Engineer: The target is a carbohydrate kinase PfkB domain-containing protein, or possibly one domain of it: MLADWVKVNEDELERLLQWFEPTLPALMARFGLQGLLLTRGEAGYALHGDQGQLALAGDGVAQPAFVDSVGAGDGFTALLLAGLAVGRDLGATLQLANRYAAMICGVRGPLPDLSADPAAFDPWREALHALPLTQDGS

The starting design is a 68-residue minibinder: RSNAERLADELAERLEEEYPEEEEEVELGPVRVRSTRVRVSPERGLSYYFFTLEHKKKGVLMELIVIN

In silico complex, binder last:
Amino acid sequence: MLADWVKVNEDELERLLQWFEPTLPALMARFGLQGLLLTRGEAGYALHGDQGQLALAGDGVAQPAFVDSVGAGDGFTALLLAGLAVGRDLGATLQLANRYAAMICGVRGPLPDLSADPAAFDPWREALHALPLTQDGS
Amino acid sequence: RSNAERLADELAERLEEEYPEEEEEVELGPVRVRSTRVRVSPERGLSYYFFTLEHKKKGVLMELIVIN
Repeated sequence: MLADWVKVNEDELERLLQWFEPTLPALMARFGLQGLLLTRGEAGYALHGDQGQLALAGDGVAQPAFVDSVGAGDGFTALLLAGLAVGRDLGATLQLANRYAAMICGVRGPLPDLSADPAAFDPWREALHALPLTQDGS
Repeated sequence: RSNAERLADELAERLEEEYPEEEEEVELGPVRVRSTRVRVSPERGLSYYFFTLEHKKKGVLMELIVIN
């Protein structure tokens, strides 16, 4: 059960800590959060679980042709939700979402123009469905 | 009332929540994904999405707040 999650970047987490509780464990305890996903752009991501303990992390994916970060967070979220909705392993889904966000940073604007080339998403959809299924009992 | 909804309520109270701008629902196989976007006032420059993933047989799999 993956209920009661929050996804933030570093600036947003800093705001929550200033507004509500000064530390990550205290913030999560105040709201009964089971997961807090912190995205760090080129530094990757970290998922914090019970009592703020780090549960999963991944390194950033370099984008040598960086344009801007607009839409990268939305793309990450879209891949994460899609992978979980179709029953894929959380860790593997996070890694794919991280790669997708890096790809978005290499184009101008919030998301690639898929209306002009809908097939541009096919490799990502294919990769999503190739991920391992959520393991029972993990 | 989920814990994620409690955070959303406290965000709204602290940030002078504006009314939800859009609600969407998409089905992905056995899972329904519902999203609501809530925009906080322009002075604060914050919005958030509240996502619910609900499996037809298993019930609610996840409630996620994405702060933007």

Where do they meet?

Analyst: The binder's first helix lies against target W19, F20 and F31. Its last strand pairs with the target strand around W5 and K7, while neighbouring strands cover target T77, L81 and A85. All structures and outcomes here are computed, and none is measured.

Engineer: Binder E10 touches target F20 and F31 and forms a salt bridge with target R30. In binder loops, E16 has no stable contact and R44 grazes target R15. Do E10->Q, E16->G and R44->N push predicted affinity up or down?

Analyst: Up, and this variant becomes the baseline. Q10 keeps both aromatic contacts without the salt bridge, and the loop positions remain peripheral. The bridge looks dispensable, but no single change can take the credit.

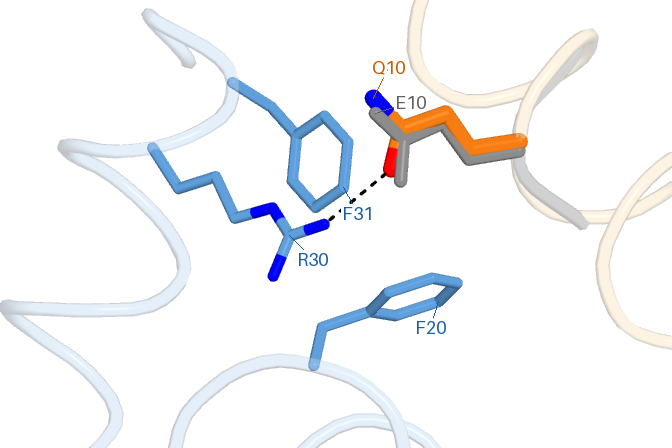
E10->Q beside target F20, R30 and F31, with old side chains gray, new ones orange and target residues blue. Dashes in these pictures mark polar contacts in a single prediction; some don't hold up in repeat predictions, and the text doesn't count them.

Engineer: Binder F51 rests on target T77 and L81, L53 on target L81, L84 and A85, and V60 brushes target M1. Imagine F51->I, L53->V and V60->Y together. How would affinity compare?

Analyst: Far lower in the prediction, with no reliable pose. Two smaller strand side chains may leave target L81 poorly covered.

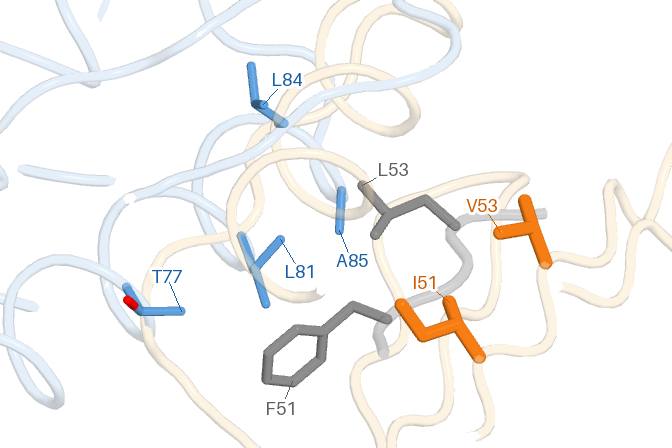
L53->V and F51->I overlaid on the baseline pose, with target T77, L81, L84 and A85.

Engineer: Binder L11 contacts target W19 and F20, V31 meets target A85, and M62 touches target L2, W5 and L84. Does a variant with L11->V, V31->I and M62->P bind less well?

Analyst: Yes, much less well by prediction, and its placement is uncertain. Proline is one suspect, since it tends to disrupt strands and would sit in the pairing one.

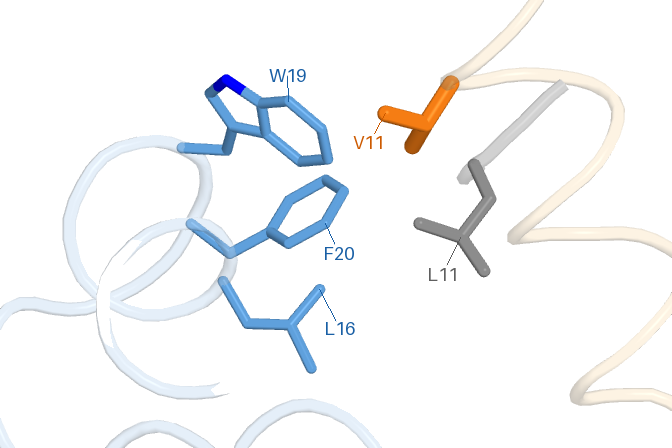
L11->V overlaid on the baseline pose, with target L16, W19 and F20.

Engineer: Binder L7, in the helix, lies on target V6 and F31. Which way does L7->I move predicted affinity?

Analyst: Down. I7 keeps only target F31, and binder N3 loses that ring while gaining a hydrogen bond to target D4. Branching nearer the backbone may fit this helical position less well.

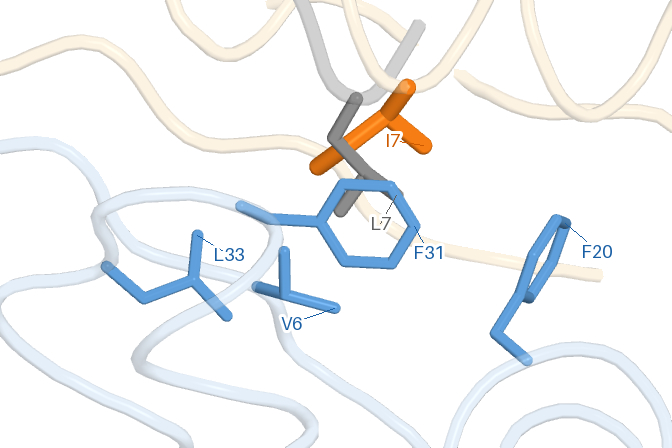
L7->I among target V6, F20, F31 and L33.

Engineer: Take binder L11, on target W19 and F20, and L53, on target L81, L84 and A85. How would L11->M with L53->F compare?

Analyst: Predicted affinity is far lower, and no convincing complex forms. Both replacements are hydrophobic, so shape probably matters, though either could be responsible.

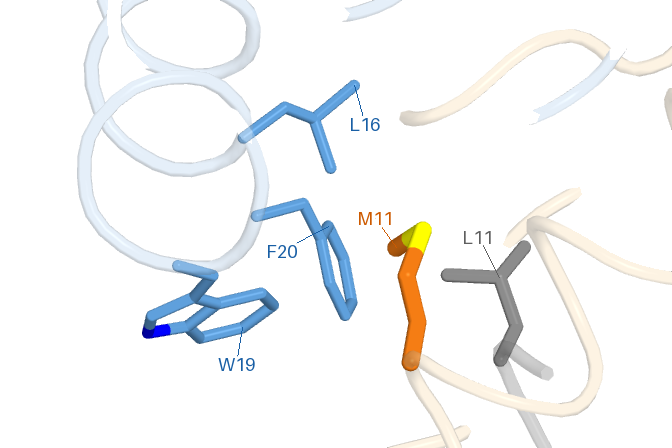
L11->M near target L16, W19 and F20.

Engineer: The binder's terminal N68 only skims target E12. Does N68->K weaken binding?

Analyst: Yes, according to the prediction. K68 forms a salt bridge with target D74, so the visible contacts don't explain the loss. An exposed charge pair may gain little over contact with water.

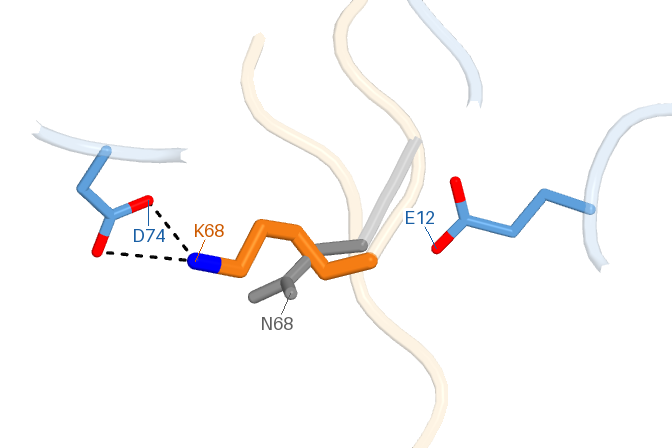
N68->K with target E12 and D74.

Engineer: What is your view of L53->V alone, replacing the leucine against target L81, L84 and A85? Up or down?

Analyst: Down, as modelled. V53 scarcely reaches target L81, and binder L61 and M62 lose their contacts with target L2. Valine seems too short to span this hydrophobic patch.

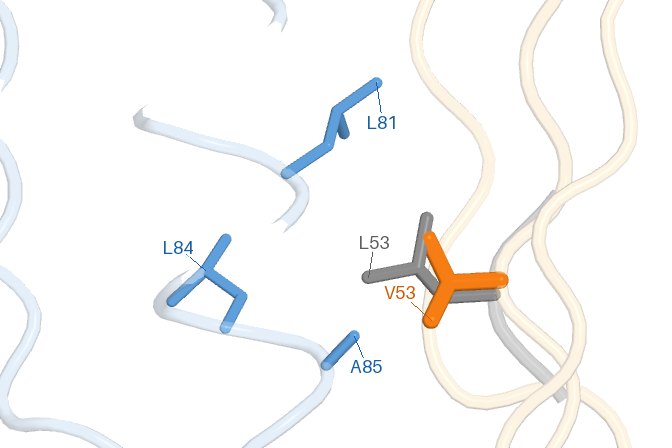
L53->V facing target L81, L84 and A85.

Engineer: Binder V31 touches target A85. Binder I67 pairs with the backbone of target K7 and contacts target V8 and E12. How would V31->F with I67->V compare?

Analyst: Much lower predicted affinity, without a dependable pose. The ring might crowd target A85, or the shorter valine might leave a gap.

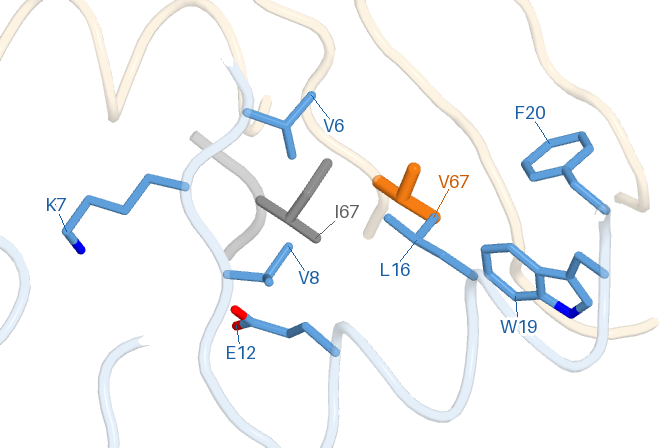
I67->V overlaid on the baseline pose, near target K7, V8, E12 and L16.

Engineer: Does L11->K, at the binder position touching target W19 and F20, reduce binding?

Analyst: Yes, severely in the model, which finds no clear placement. Burying a charge against those rings probably costs too much lost hydration.

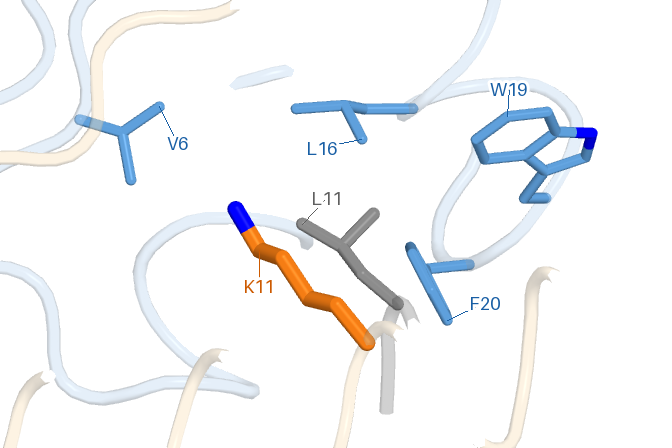
L11->K overlaid on the baseline pose, with target V6, L16, W19 and F20.

Engineer: Binder A4 touches target D4 and hydrogen-bonds to it through the backbone. L11 sits on target W19 and F20, and E63 pairs with target A3 and W5, close to the like-charged D4. Do A4->S, L11->I and E63->M raise or lower predicted affinity?

Analyst: Neither, it seems, so the baseline stays. S4 adds hydrogen bonds to target D4 and the W5 backbone, and M63 keeps the pairing without the charge. I11 keeps both rings and adds target L16, while binder L46 loses target W19. The changes may be neutral or may cancel.

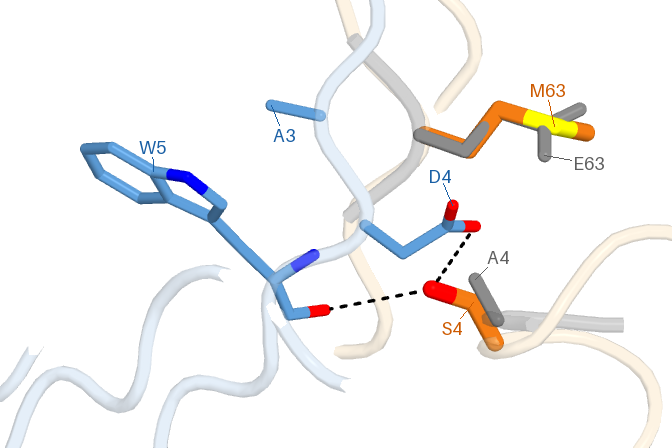
E63->M and A4->S with target A3, D4 and W5.

Engineer: Binder L7 contacts target V6 and F31, E63 pairs with target A3 and W5, and L64 lies on target W5 and V6. How would L7->V, E63->A and L64->H compare?

Analyst: Far lower computed affinity, and the pose is doubtful. Shrinking one leucine and making another polar may undo the hydrophobic cover around target V6.

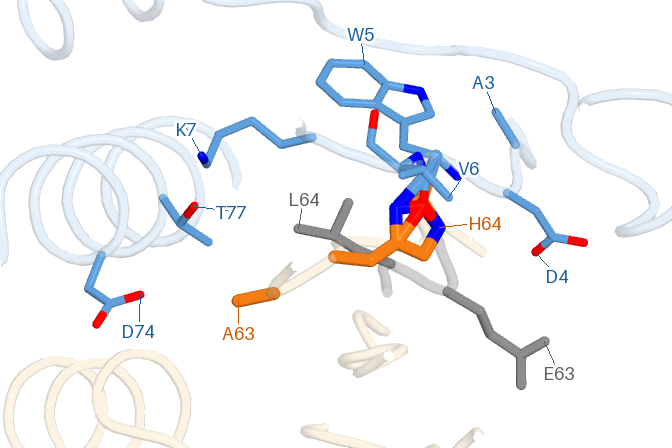
L64->H and E63->A along target A3 to K7, with D74 and T77.

Engineer: Binder L46 sits in a loop against target W19. Does the L46->Q variant bind less well?

Analyst: Yes, far less well in the prediction, with no trustworthy pose. A polar amide probably suits the tryptophan poorly, and the leucine might also support the binder's own fold.

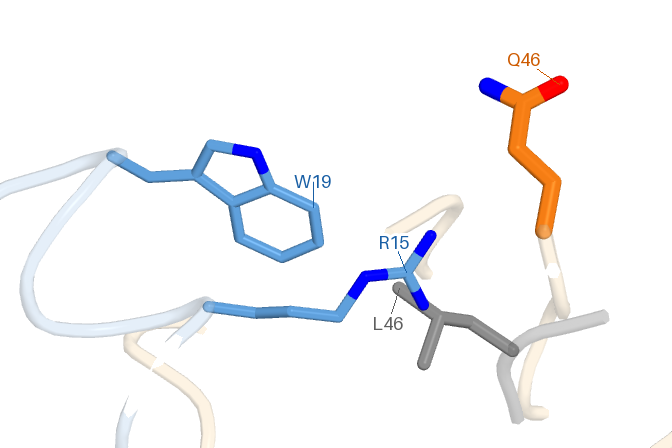
L46->Q overlaid on the baseline pose, with target R15 and W19.

Engineer: Binder Q10 touches target F20 and F31, F51 covers target T77 and L81, and L64 meets target W5 and V6. Do Q10->M, F51->L and L64->A send predicted affinity up or down?

Analyst: Sharply down, leaving the binding mode unresolved. Lost hydrophobic bulk at binder positions 51 and 64 is a plausible cause, but neither change is isolated.

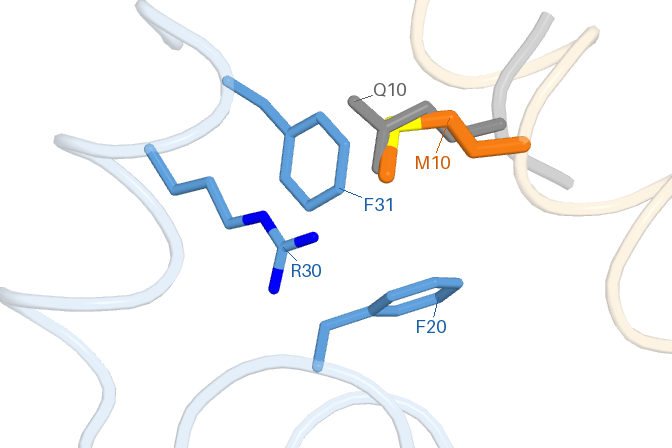
Q10->M with target F20, R30 and F31.

Engineer: Binder L28, on a strand, contacts target A82 and A85. Imagine only L28->D differs from the baseline. How would it compare?

Analyst: Predicted affinity is lower, and the pose is uncertain. Those alanine side chains offer a carboxylate no partner, which probably makes it costly to bury.

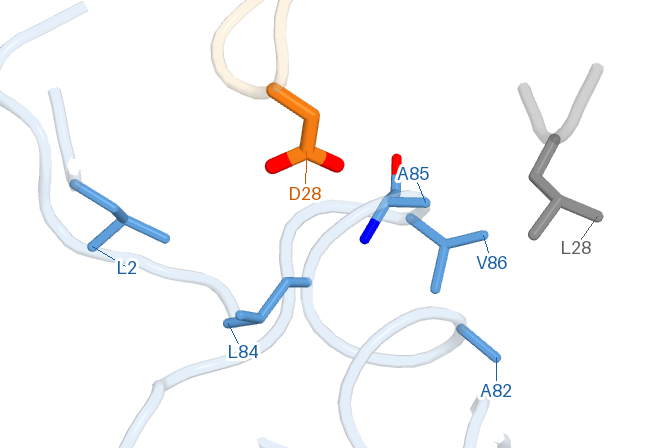
L28->D overlaid on the baseline pose, near target A82, L84, A85 and V86.

Engineer: Binder K58, in a loop, has no lasting target contact. Does K58->Y weaken binding?

Analyst: Yes, greatly by prediction, and no firm pose emerges. The contacts offer no explanation.

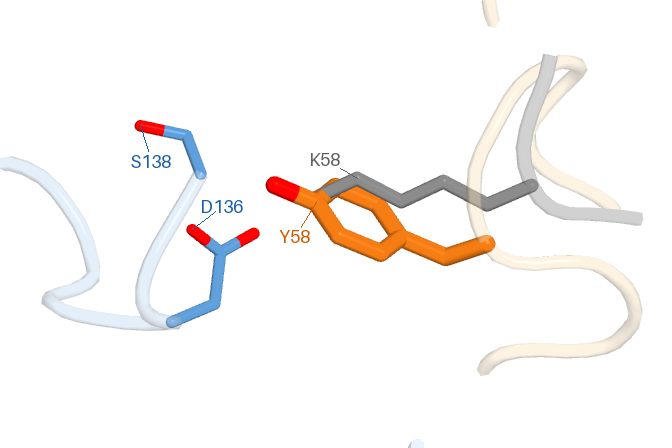
K58->Y overlaid on the baseline pose, with target D136 and S138.

Engineer: Binder N3 touches target D4, F31 and G32, hydrogen-bonding to the G32 backbone. L46 rests on target W19, and E63 pairs with target A3 and W5. Which way do N3->Q, L46->M and E63->D move predicted affinity?

Analyst: Apparently neither way, and they aren't kept. Q3 retains the packing but swaps the hydrogen bond for a backbone one to target D4. M46 touches target R15 and W19, and D63 keeps the pairing and the like charge. Each largely preserves the old chemistry, which may explain the tolerance.

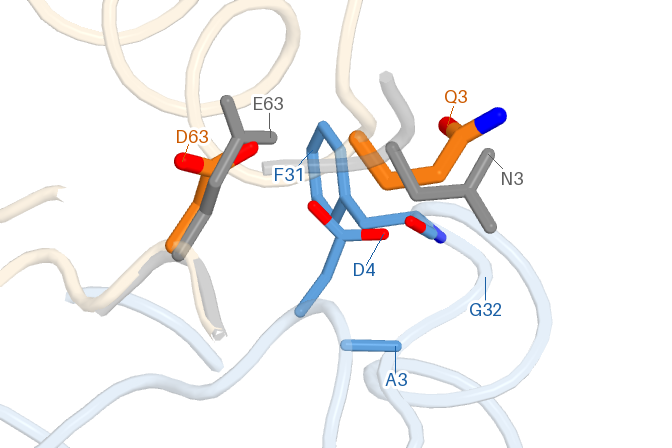
N3->Q and E63->D with target A3, D4, F31 and G32.

Engineer: How would L11->E compare, replacing the binder leucine on target W19 and F20?

Analyst: Far lower modelled affinity, with no settled placement. Both charges fare badly here, suggesting the rings need a nonpolar partner.

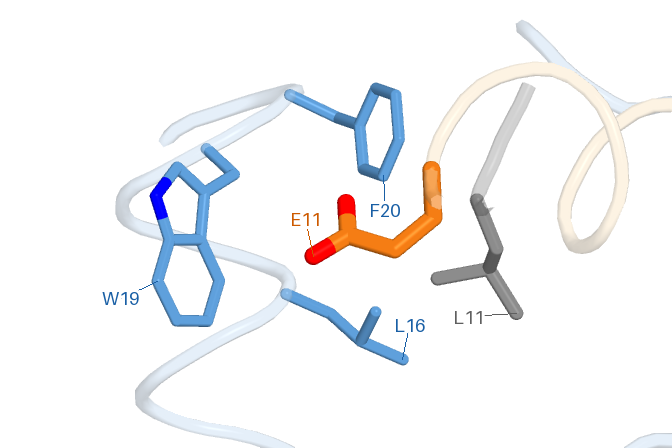
L11->E with target L16, W19 and F20.

Engineer: Binder I67 pairs with target K7 and touches target V8 and E12. Does the I67->L variant bind less well?

Analyst: No, it is predicted to bind far better and becomes the baseline. L67 keeps those contacts and reaches target L16, while binder N68 gains a backbone hydrogen bond to target E12. Binder L7 loses target V6, and L61 its pairing with target L2. Leucine may seat the strand's end better, though isoleucine also reaches target L16 in some models, so that contact is unlikely to be the whole reason.

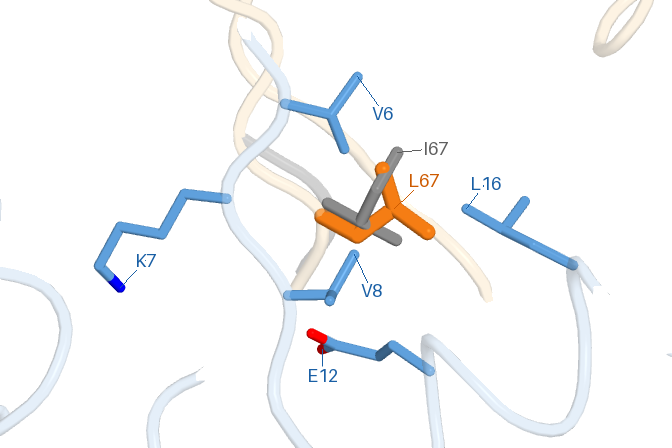
I67->L with target V6, K7, V8, E12 and L16.

Engineer: Binder A4 has packing and a backbone hydrogen bond with target D4, and L46 lies on target W19. Do A4->V and L46->I push predicted affinity up or down?

Analyst: Up, and both are kept. V4 touches target D4 without the hydrogen bond, and I46 stays on target W19. Closer hydrophobic fit is possible, but the contacts don't show why the pair helps.

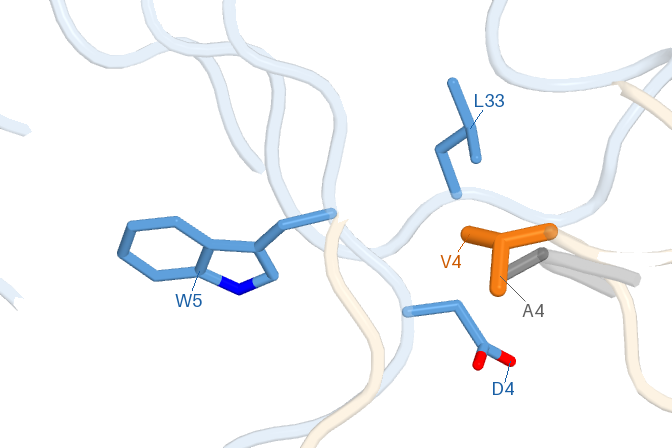
A4->V with target D4, W5 and L33.

Engineer: Which design is best overall?

Analyst: That one, carrying A4->V, E10->Q, E16->G, R44->N, L46->I and I67->L. It has a confidently modelled interface and is predicted to bind far better than the start: RSNVERLADQLAERLGEEYPEEEEEVELGPVRVRSTRVRVSPENGISYYFFTLEHKKKGVLMELIVLN

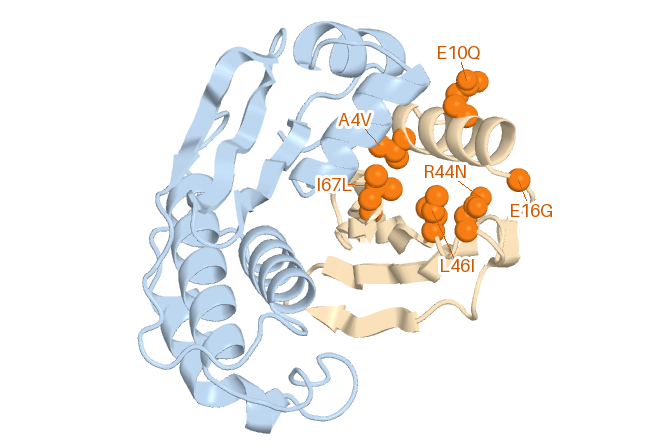
The whole final complex, with the target pale blue, the binder pale orange and side chains differing from the start as orange spheres.

Engineer: What does this target want from a binder?

Analyst: The predictions favor backbone pairing from binder residues 61 to 67 with target A3, W5 and K7, flanked by well-fitted hydrophobic side chains. Leucine at binder position 67, against target V8, E12 and L16, gives the clearest gain. Target W19 and F20 favor leucine or perhaps isoleucine at binder position 11, and W19 a nonpolar residue at 46. Leucine is preferred at binder position 7 by target F31, at 53 by target L81, and at 28 by target A82 and A85. Binder F51, M62 and L64 look worth keeping, though they change only in combination.

The predictions disfavor charges at binder positions 11 and 28, glutamine at 46, a shorter side chain at 53 and tyrosine at 58. Salt bridges look like poor guides here: one disappears in a variant predicted to bind better, and another appears in one predicted to bind worse.